# Fitting a Helical Minibinder to a Christensenella Helix-Turn-Helix Protein

A surface that combines exposed nonpolar side chains with open stretches of backbone poses two chemical problems at once. A binder must cover the former closely, while compensating any polar group that it cuts off from water. Such a site, built from helices and loops, was presented by the target studied here, a DNA-binding helix-turn-helix protein from Christensenella.

The target sequence, possibly a single domain of the protein, was: MDIDFIGDRISKLRSRKGVSQRDMSLSIGQSVGYINRIENKNALPSIPLLFYICDYLGVSLTDFFDTSIEEPALVSELHEETKSLNEQALRYMLGIAKELNKK

The starting minibinder, of 90 residues, was: DEAEEVYEEWRDVYLEAREIHEERGAGIVISSSGKKKHRFSKEELEEIREDLEDYKRRVEAARASGDDEMIRLLIIIARQIIAFLREQIQ

A model of the two together, with the target as the first chain:
């Protein structure tokens, strides 16, 4: 795992969410410059704060660290939307996903 | 046990950072490579120590519940923290 991973991952996910570094800092109860320092590798979050950050970004800690998942927040939303679908609906969606992965 | 090895490695880095503070104080210094380095204040050192103990408690809880994935994630996080601390005290 690259030493810069946490800062880079936060930057990517924050940008996808469309929020500024300042707004994110304040939303998680930190000083206005906090996220900037993390993204520029001048600080790292404590373990408890990393859990808060993942919650704010809409991702699990597992998916935050899974480099194979390009869109972890969207994948998480898709999971929640599909939980109550019946078998037939799930089979249709699986077929679509398999077809899309061919390209 | 990798989680225990990581705890000990983090503790050793913390103790080194604390010794540097006791000898030289806090601040930003220019390393031999010319890069700015952060010498930790007493308050920052206490935060690092608390985070280390929080790591230990979370590992113990994950073991009690059989959550091997959480243990793996905690190790990854701790290794990132250790690498950051080492860079600051070099």
């Amino acid at each position: 795992m690259d030493i810069d991973f946490i800062g880079d991952r936060i930057s990517k996910l924050r940008s996808r969410k469309g929020v500024s570094q300042r707004d994110m800092s304040l939303s998680i109860g930190q000083s206005v410059g906090y996220i900037n320092r993390i993204e520029n590798k001048n600080a790292l979050p404590s373990i408890p704060l990393l859990f808060y950050i993942c919650d704010y970004l809409g991702v699990s800690l597992t998916d935050f660290f899974d480099t194979s998942i390009e869109e972890p927040a969207l994948v998480s939303e898709l999971h929640e939307e599909t939980k109550s679908l019946n078998e037939q609906a799930l089979r249709y969606m699986l077929g679509i996903a398999k077809e899309l992965n061919k390209k | 046990d990798e989680a225990e090895e990581v705890y000990e490695e983090w503790r050793d880095v913390y103790l080194e950072a604390r010794e540097i503070h006791e000898e030289r104080g806090a601040g930003i210094v220019i390393s031999s490579s010319g890069k700015k380095k952060h010498r930790f204040s007493k308050e920052e050192l206490e935060e690092i120590r608390e985070d280390l103990e929080d790591y230990k408690r979370r590992v113990e809880a994950a073991r009690a519940s059989g959550d091997d994935e959480m243990i793996r994630l905690l190790i990854i996080i701790a290794r990132q923290i250790i690498a950051f601390l080492r860079e600051q005290i070099q």

All structures and binding outcomes described here were computed, and none was measured.

Initially, helix 2 of the binder lay against target Ser46, Ile47, Pro48 and Phe51, with binder Trp10 reaching Ile47 from helix 1. Helix 3 ran from target Leu61 and Phe65, past the target's N-terminus, to its loop around Leu44. Each variant was made from, and compared with, the best design so far, termed the template. All mutations were in the binder.

## The helix 3 face and the contacts around target Ile47

With A83W, the binder was predicted to grip the target far worse. Ala83, on helix 3, had rested against target Ile3, whereas the tryptophan variant could not be placed reliably on the target. A space suited to a methyl group may have been too small for an indole, and alanine was retained.

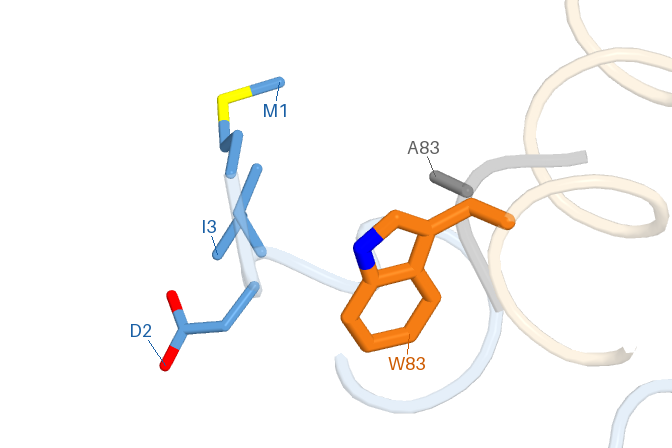
A83W is shown near target Met1, Asp2 and Ile3, with the old side chain in gray, the new one in orange and target residues in blue. Throughout, dashed lines are the polar contacts of just the one model drawn; some don't hold up in repeat predictions, and the text doesn't count them.

The D51L variant was expected to leave the binder much less able to bind. Asp51, on helix 2, had touched target Ser46 and hydrogen-bonded to the backbone of target Ile47. Leucine cannot form that bond, which plausibly explained why no dependable binding mode remained.

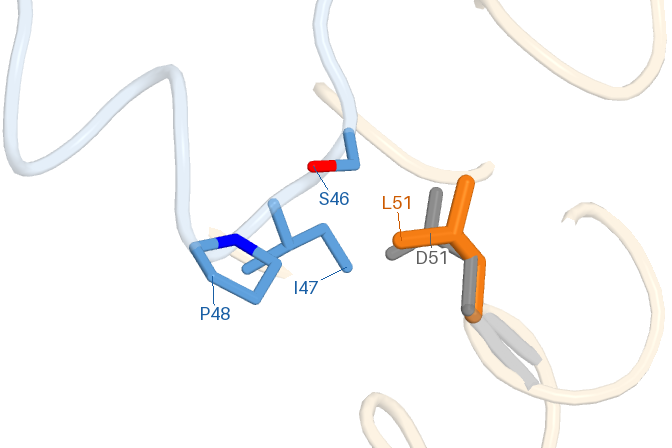
D51L is superimposed on the earlier design's pose beside target Ser46, Ile47 and Pro48.

The L74V variant was dropped, its modelled binding being far poorer. Leu74, on helix 3, had only grazed target Ile47, so its contacts hardly explained why the complex became ill-defined. Valine, shorter and less favorable in helices, may have disturbed the binder's own packing.

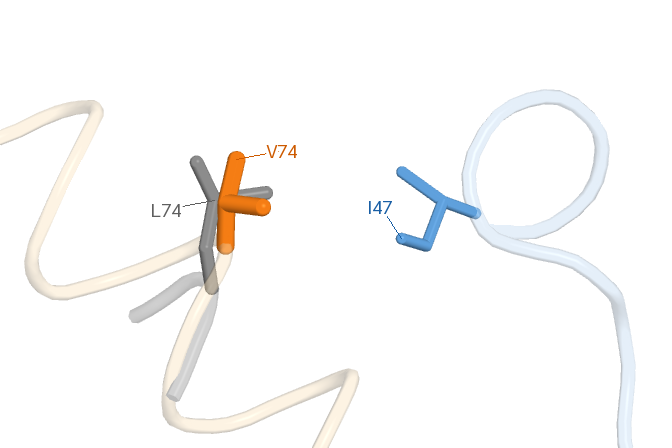
L74V is shown beside target Ile47.

With L73A, the computed association seemed to deteriorate sharply. Leu73, on helix 3, had nestled against target Leu61, Thr62 and Phe65, and the variant had no convincing placement. Alanine was probably too short to cover this largely nonpolar patch.

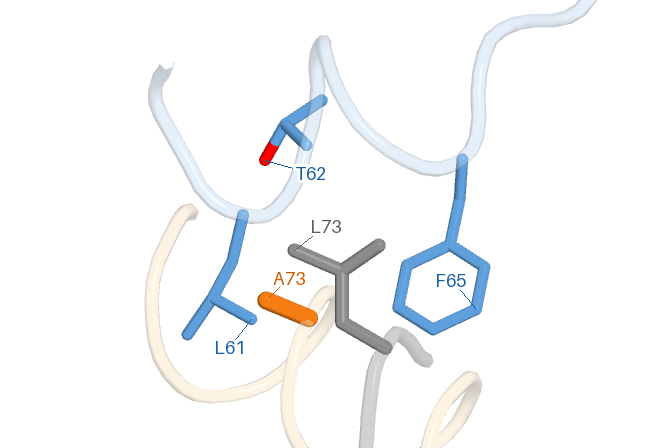
L73A is shown with target Leu61, Thr62 and Phe65.

Introduced together into the template, R58W and L74F produced a large predicted loss in binding. Arg58, on helix 2, had lain across target Ile47 and Phe51, with binder Leu74 at the fringe of Ile47. The variant's orientation was uncertain; the added rings may have crowded this region, but neither could be blamed alone.

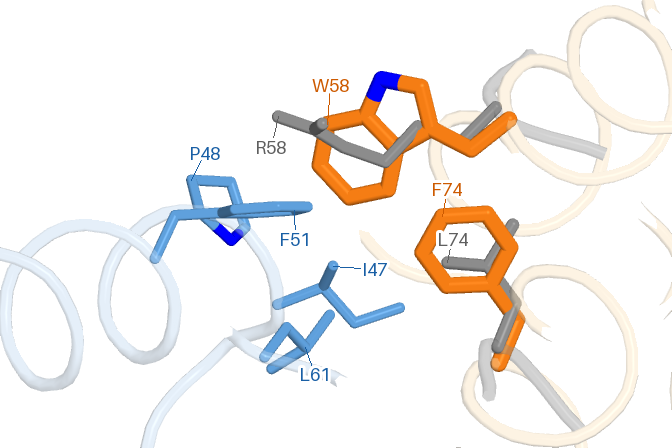
R58W and L74F are shown with target Ile47, Pro48, Phe51 and Leu61.

## The target's Leu44 loop and N-terminus

With F84Y, the binder was predicted to grip the target about as well as before. Tyrosine, late in helix 3, preserved the ring's contacts with target Asn42, Ala43 and Leu44 and added a hydrogen bond to the Asn42 backbone. That bond perhaps only repaid the cost of taking the hydroxyl out of water, and the mutation was not adopted.

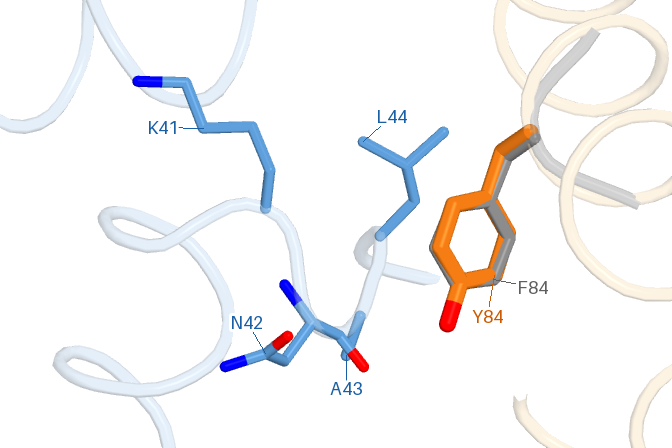
F84Y is shown against the target loop from Lys41 to Leu44.

The F84I variant was expected to be far less able to bind the target. The contacts of binder Phe84 with the same loop gave way to an unresolved arrangement. Hydrophobicity alone thus appeared insufficient, perhaps because branched isoleucine lacks the reach and flat face of a ring.

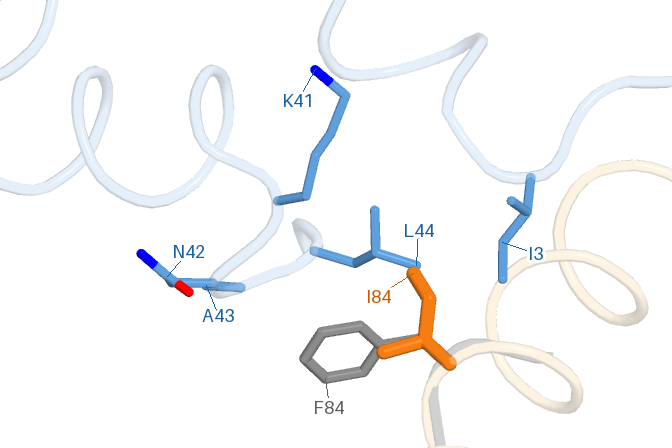
F84I is overlaid on the earlier design's pose near target Ile3 and Lys41 to Leu44.

The Q80D variant was discarded for much weaker modelled binding. Gln80, on helix 3, had hydrogen-bonded to the backbone of target Asp2 and touched target Ile3 and Ile6; with aspartate, no trustworthy complex emerged. A short, charged side chain was probably ill suited to nonpolar neighbors and an already acidic N-terminal segment.

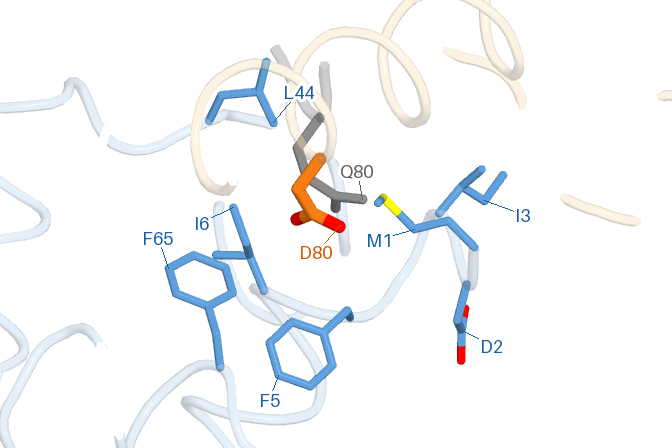
Q80D is shown among target residues including Met1, Asp2, Ile3 and Ile6.

With D54E and I76V, the computed association seemed to hold. Glu54, on helix 2, still met target Pro48, and Val76, on helix 3, still met target Met1 and Phe65. These conservative mutations appeared tolerable as a pair, but the starting design remained the template.

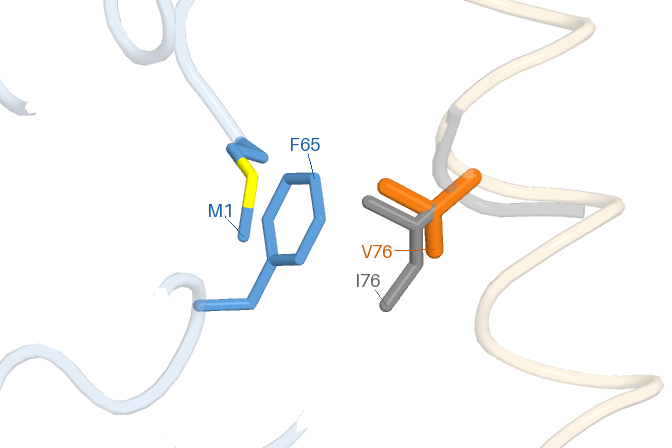
I76V is shown beside target Met1 and Phe65.

## The periphery and the C-terminal part of helix 3

Introduced into the template, L85Y produced a predicted gain in binding and was carried forward. Neither leucine nor tyrosine at this helix 3 position made a persistent contact with the target, so direct contacts did not account for the improvement.

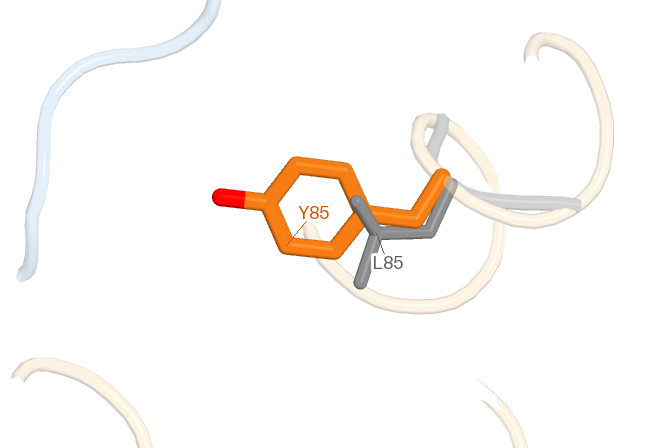
L85Y is shown with no target residue near enough to be drawn.

With L15E, the binder gripped the target about the same in the prediction. This helix 1 position had no regular contact with the target before or after, which was consistent with its accepting a charge. The template kept Leu15.

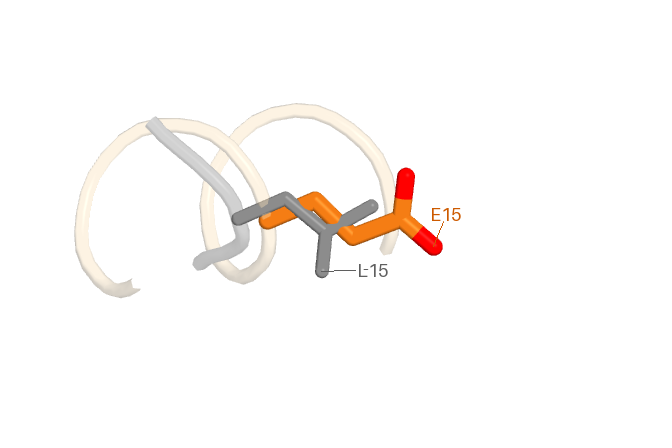
L15E is shown without target residues, none being close enough to draw.

The F84P variant was expected to leave the binder far less capable of binding. The ring that had covered target Asn42, Ala43 and Leu44 was gone, and no credible docking remained. Proline also lacks a backbone amide hydrogen and may have distorted helix 3.

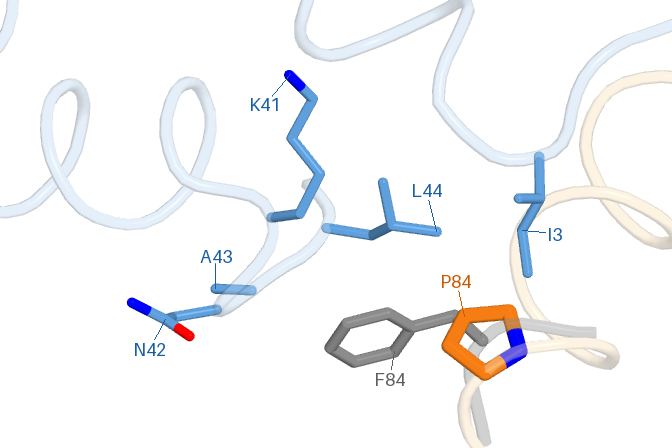
F84P is laid over the earlier design's pose near target Ile3 and Lys41 to Leu44.

The variant combining R63K and Q80L became the new template, with better modelled binding. Binder position 63, on helix 2, had no lasting target contact in either form. Binder Gln80 had by now been resting on target Met1 and Ile6, and leucine kept those contacts while giving up the hydrogen bond to target Asp2. Binder Ile76 also lost target Met1, and binder Ala83 lost target Ile3. Leucine may have been cheaper to bury here than glutamine or aspartate, although its effect was not separated from that of R63K.

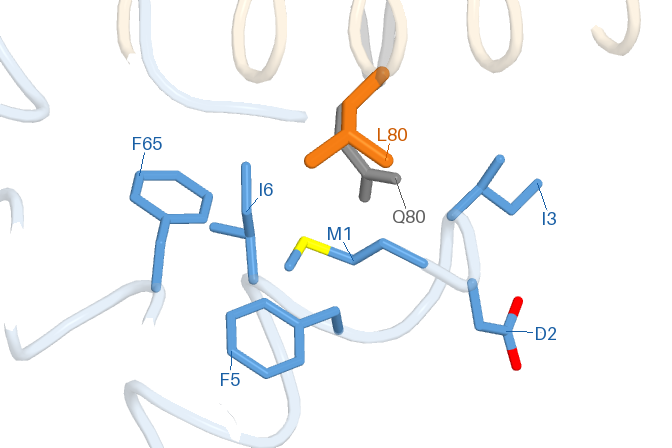
Q80L is shown among target residues including Met1, Asp2, Ile6 and Phe65.

With F84M, the computed association seemed to deteriorate greatly. Methionine still reached target Ala43 and Leu44, but no longer Asn42. Further away, binder Leu74 gained contact with target Ile47, while binder Asp51 lost both target Ser46 and its hydrogen bond to Ile47. Replacing the ring with a flexible chain may therefore have altered how the whole binder sat.

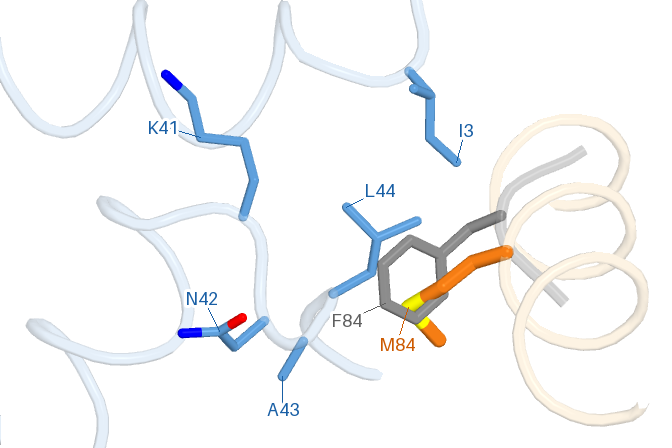
F84M is shown near target Ile3 and the loop from Lys41 to Leu44.

## The nonpolar center and its borders

Introduced jointly into the template, M70I and R72F produced a large predicted loss in binding. On helix 3, Met70 had touched target Phe51, whereas Ile70 made no sustained contact, and position 72 made none in either form. Binder Arg58 also lost target Ile47. Reduced coverage of Phe51 was a plausible cause, but an effect of Phe72 could not be excluded.

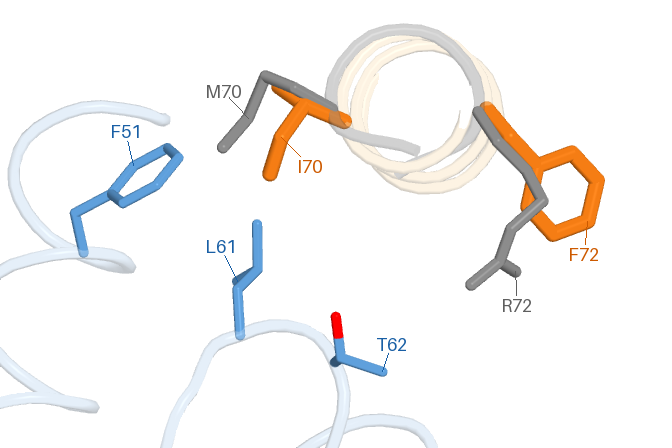
M70I and R72F are shown with target Phe51, Leu61 and Thr62.

With I81F, the binder was predicted to grip the target better, and the mutation joined the template. Ile81, on helix 3, had merely brushed target Leu44, Pro45 and Ile47, whereas phenylalanine settled against Ile6, Leu44 and Ile47. Binder Asp51, Ile76 and Leu80 gained packing with target Ile47, Met1 and Phe65, respectively, although binder Phe84 lost target Asn42. The larger side chain apparently filled space that isoleucine had left open.

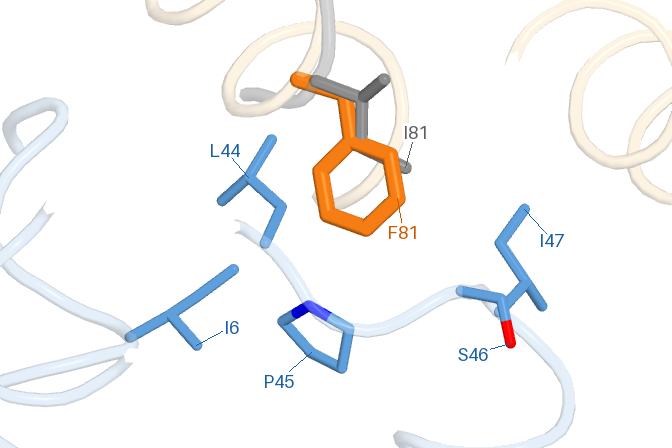
I81F is shown with target Ile6 and Leu44 to Ile47.

The L73A variant, remade on this template, was expected to be much less able to bind. Alanine still touched target Leu61 and Thr62 but fell short of Phe65, and binder Phe84 lost a contact with target Lys41. Together with the earlier result, this suggested that leucine's reach mattered despite improvements elsewhere.

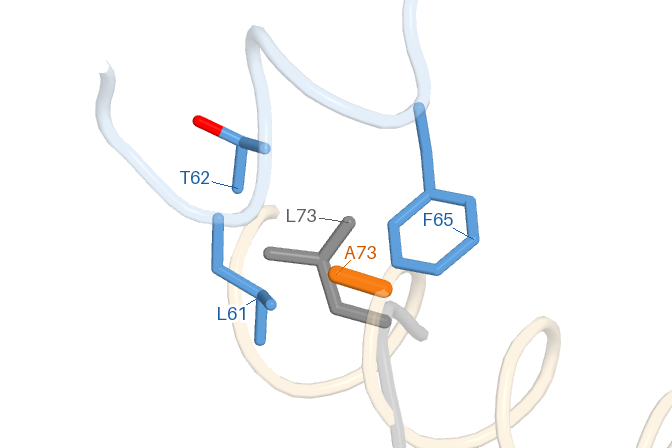
L73A is shown facing target Leu61, Thr62 and Phe65.

With W10F and I20V, both on helix 1, the computed association seemed to hold, and the template was unchanged. Phe10 lacked the contact that tryptophan had made with target Ile47, and binder Tyr55 also lost Ile47. Binder position 20 had no stable target contact before or after. The lost contacts appeared dispensable, perhaps because other side chains still covered Ile47.

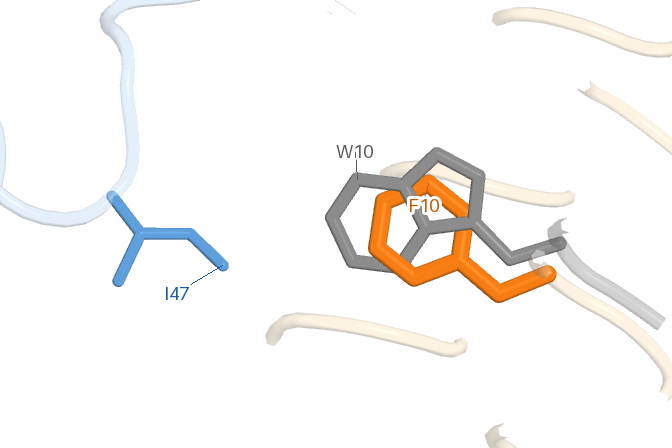
W10F is shown beside target Ile47.

Introduced into the template, R58W and F84W produced a predicted loss in binding and were not kept. Binder Trp58 retained target Ile47 and Phe51 and added Pro48, while binder Trp84 retained target Ala43 and Leu44 and exchanged Lys41 for Asn42. However, binder Asp54, Tyr55 and Met70 lost target Pro48, Ile47 and Phe51, respectively. The indoles may have displaced their neighbors, though their separate effects were unknown.

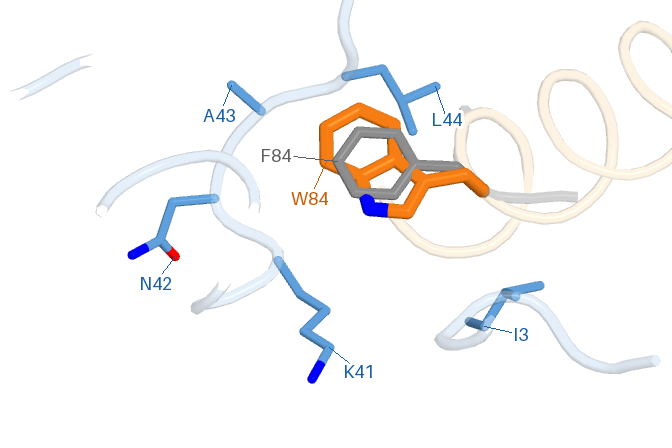
F84W is shown with target Ile3 and Lys41 to Leu44.

## The assembled interface

The best design carried R63K, Q80L, I81F and L85Y, and was predicted to bind far better than the starting design, through a well-defined interface. In its modelled complex, binder Tyr85 did reach target Leu44, binder Glu87 touched target Ile3, and binder Glu69 hydrogen-bonded to target Thr62.

Its sequence was: DEAEEVYEEWRDVYLEAREIHEERGAGIVISSSGKKKHRFSKEELEEIREDLEDYKRRVEAAKASGDDEMIRLLIIIARLFIAFYREQIQ

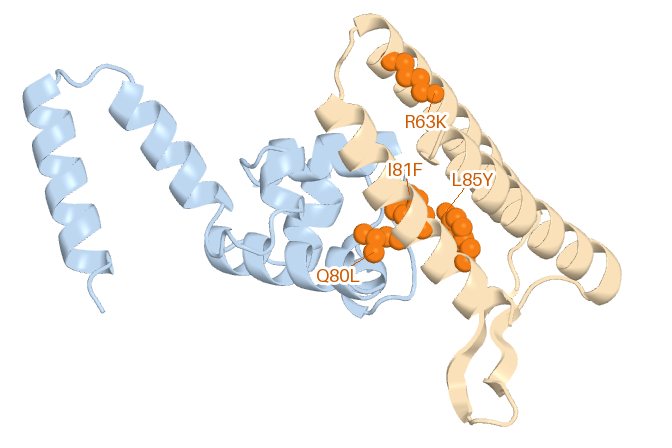
The whole final complex is shown with the target in pale blue, the binder in pale orange and side chains that differ from the start as orange spheres.

The predictions favored a continuous nonpolar face on binder helix 3. This comprised a leucine at 73 long enough to reach target Phe65, a leucine at 80 against target Met1 and Ile6, and a phenylalanine at 81 between target Ile6, Leu44 and Ile47. Binder Ile77 lay centrally in this face but was never varied, and Leu80 was introduced only alongside Lys63. At binder position 84, phenylalanine or tyrosine best suited the target loop. Binder Asp51 was favored as a hydrogen-bond partner for the backbone of target Ile47, and Leu74 and Tyr85 were preferred in the binder for less evident reasons.

The predictions disfavored a bulky residue at binder position 83, a negative charge at 80, leucine at 51, shorter side chains at 73 or 74, and non-aromatic residues at 84. Variants replacing binder Arg58 or Met70, which covered target Phe51, also fared poorly, although always with a second mutation. Overall, the favored binder filled the open nonpolar space without displacing neighboring contacts, and kept its hydrogen bond to the backbone of target Ile47.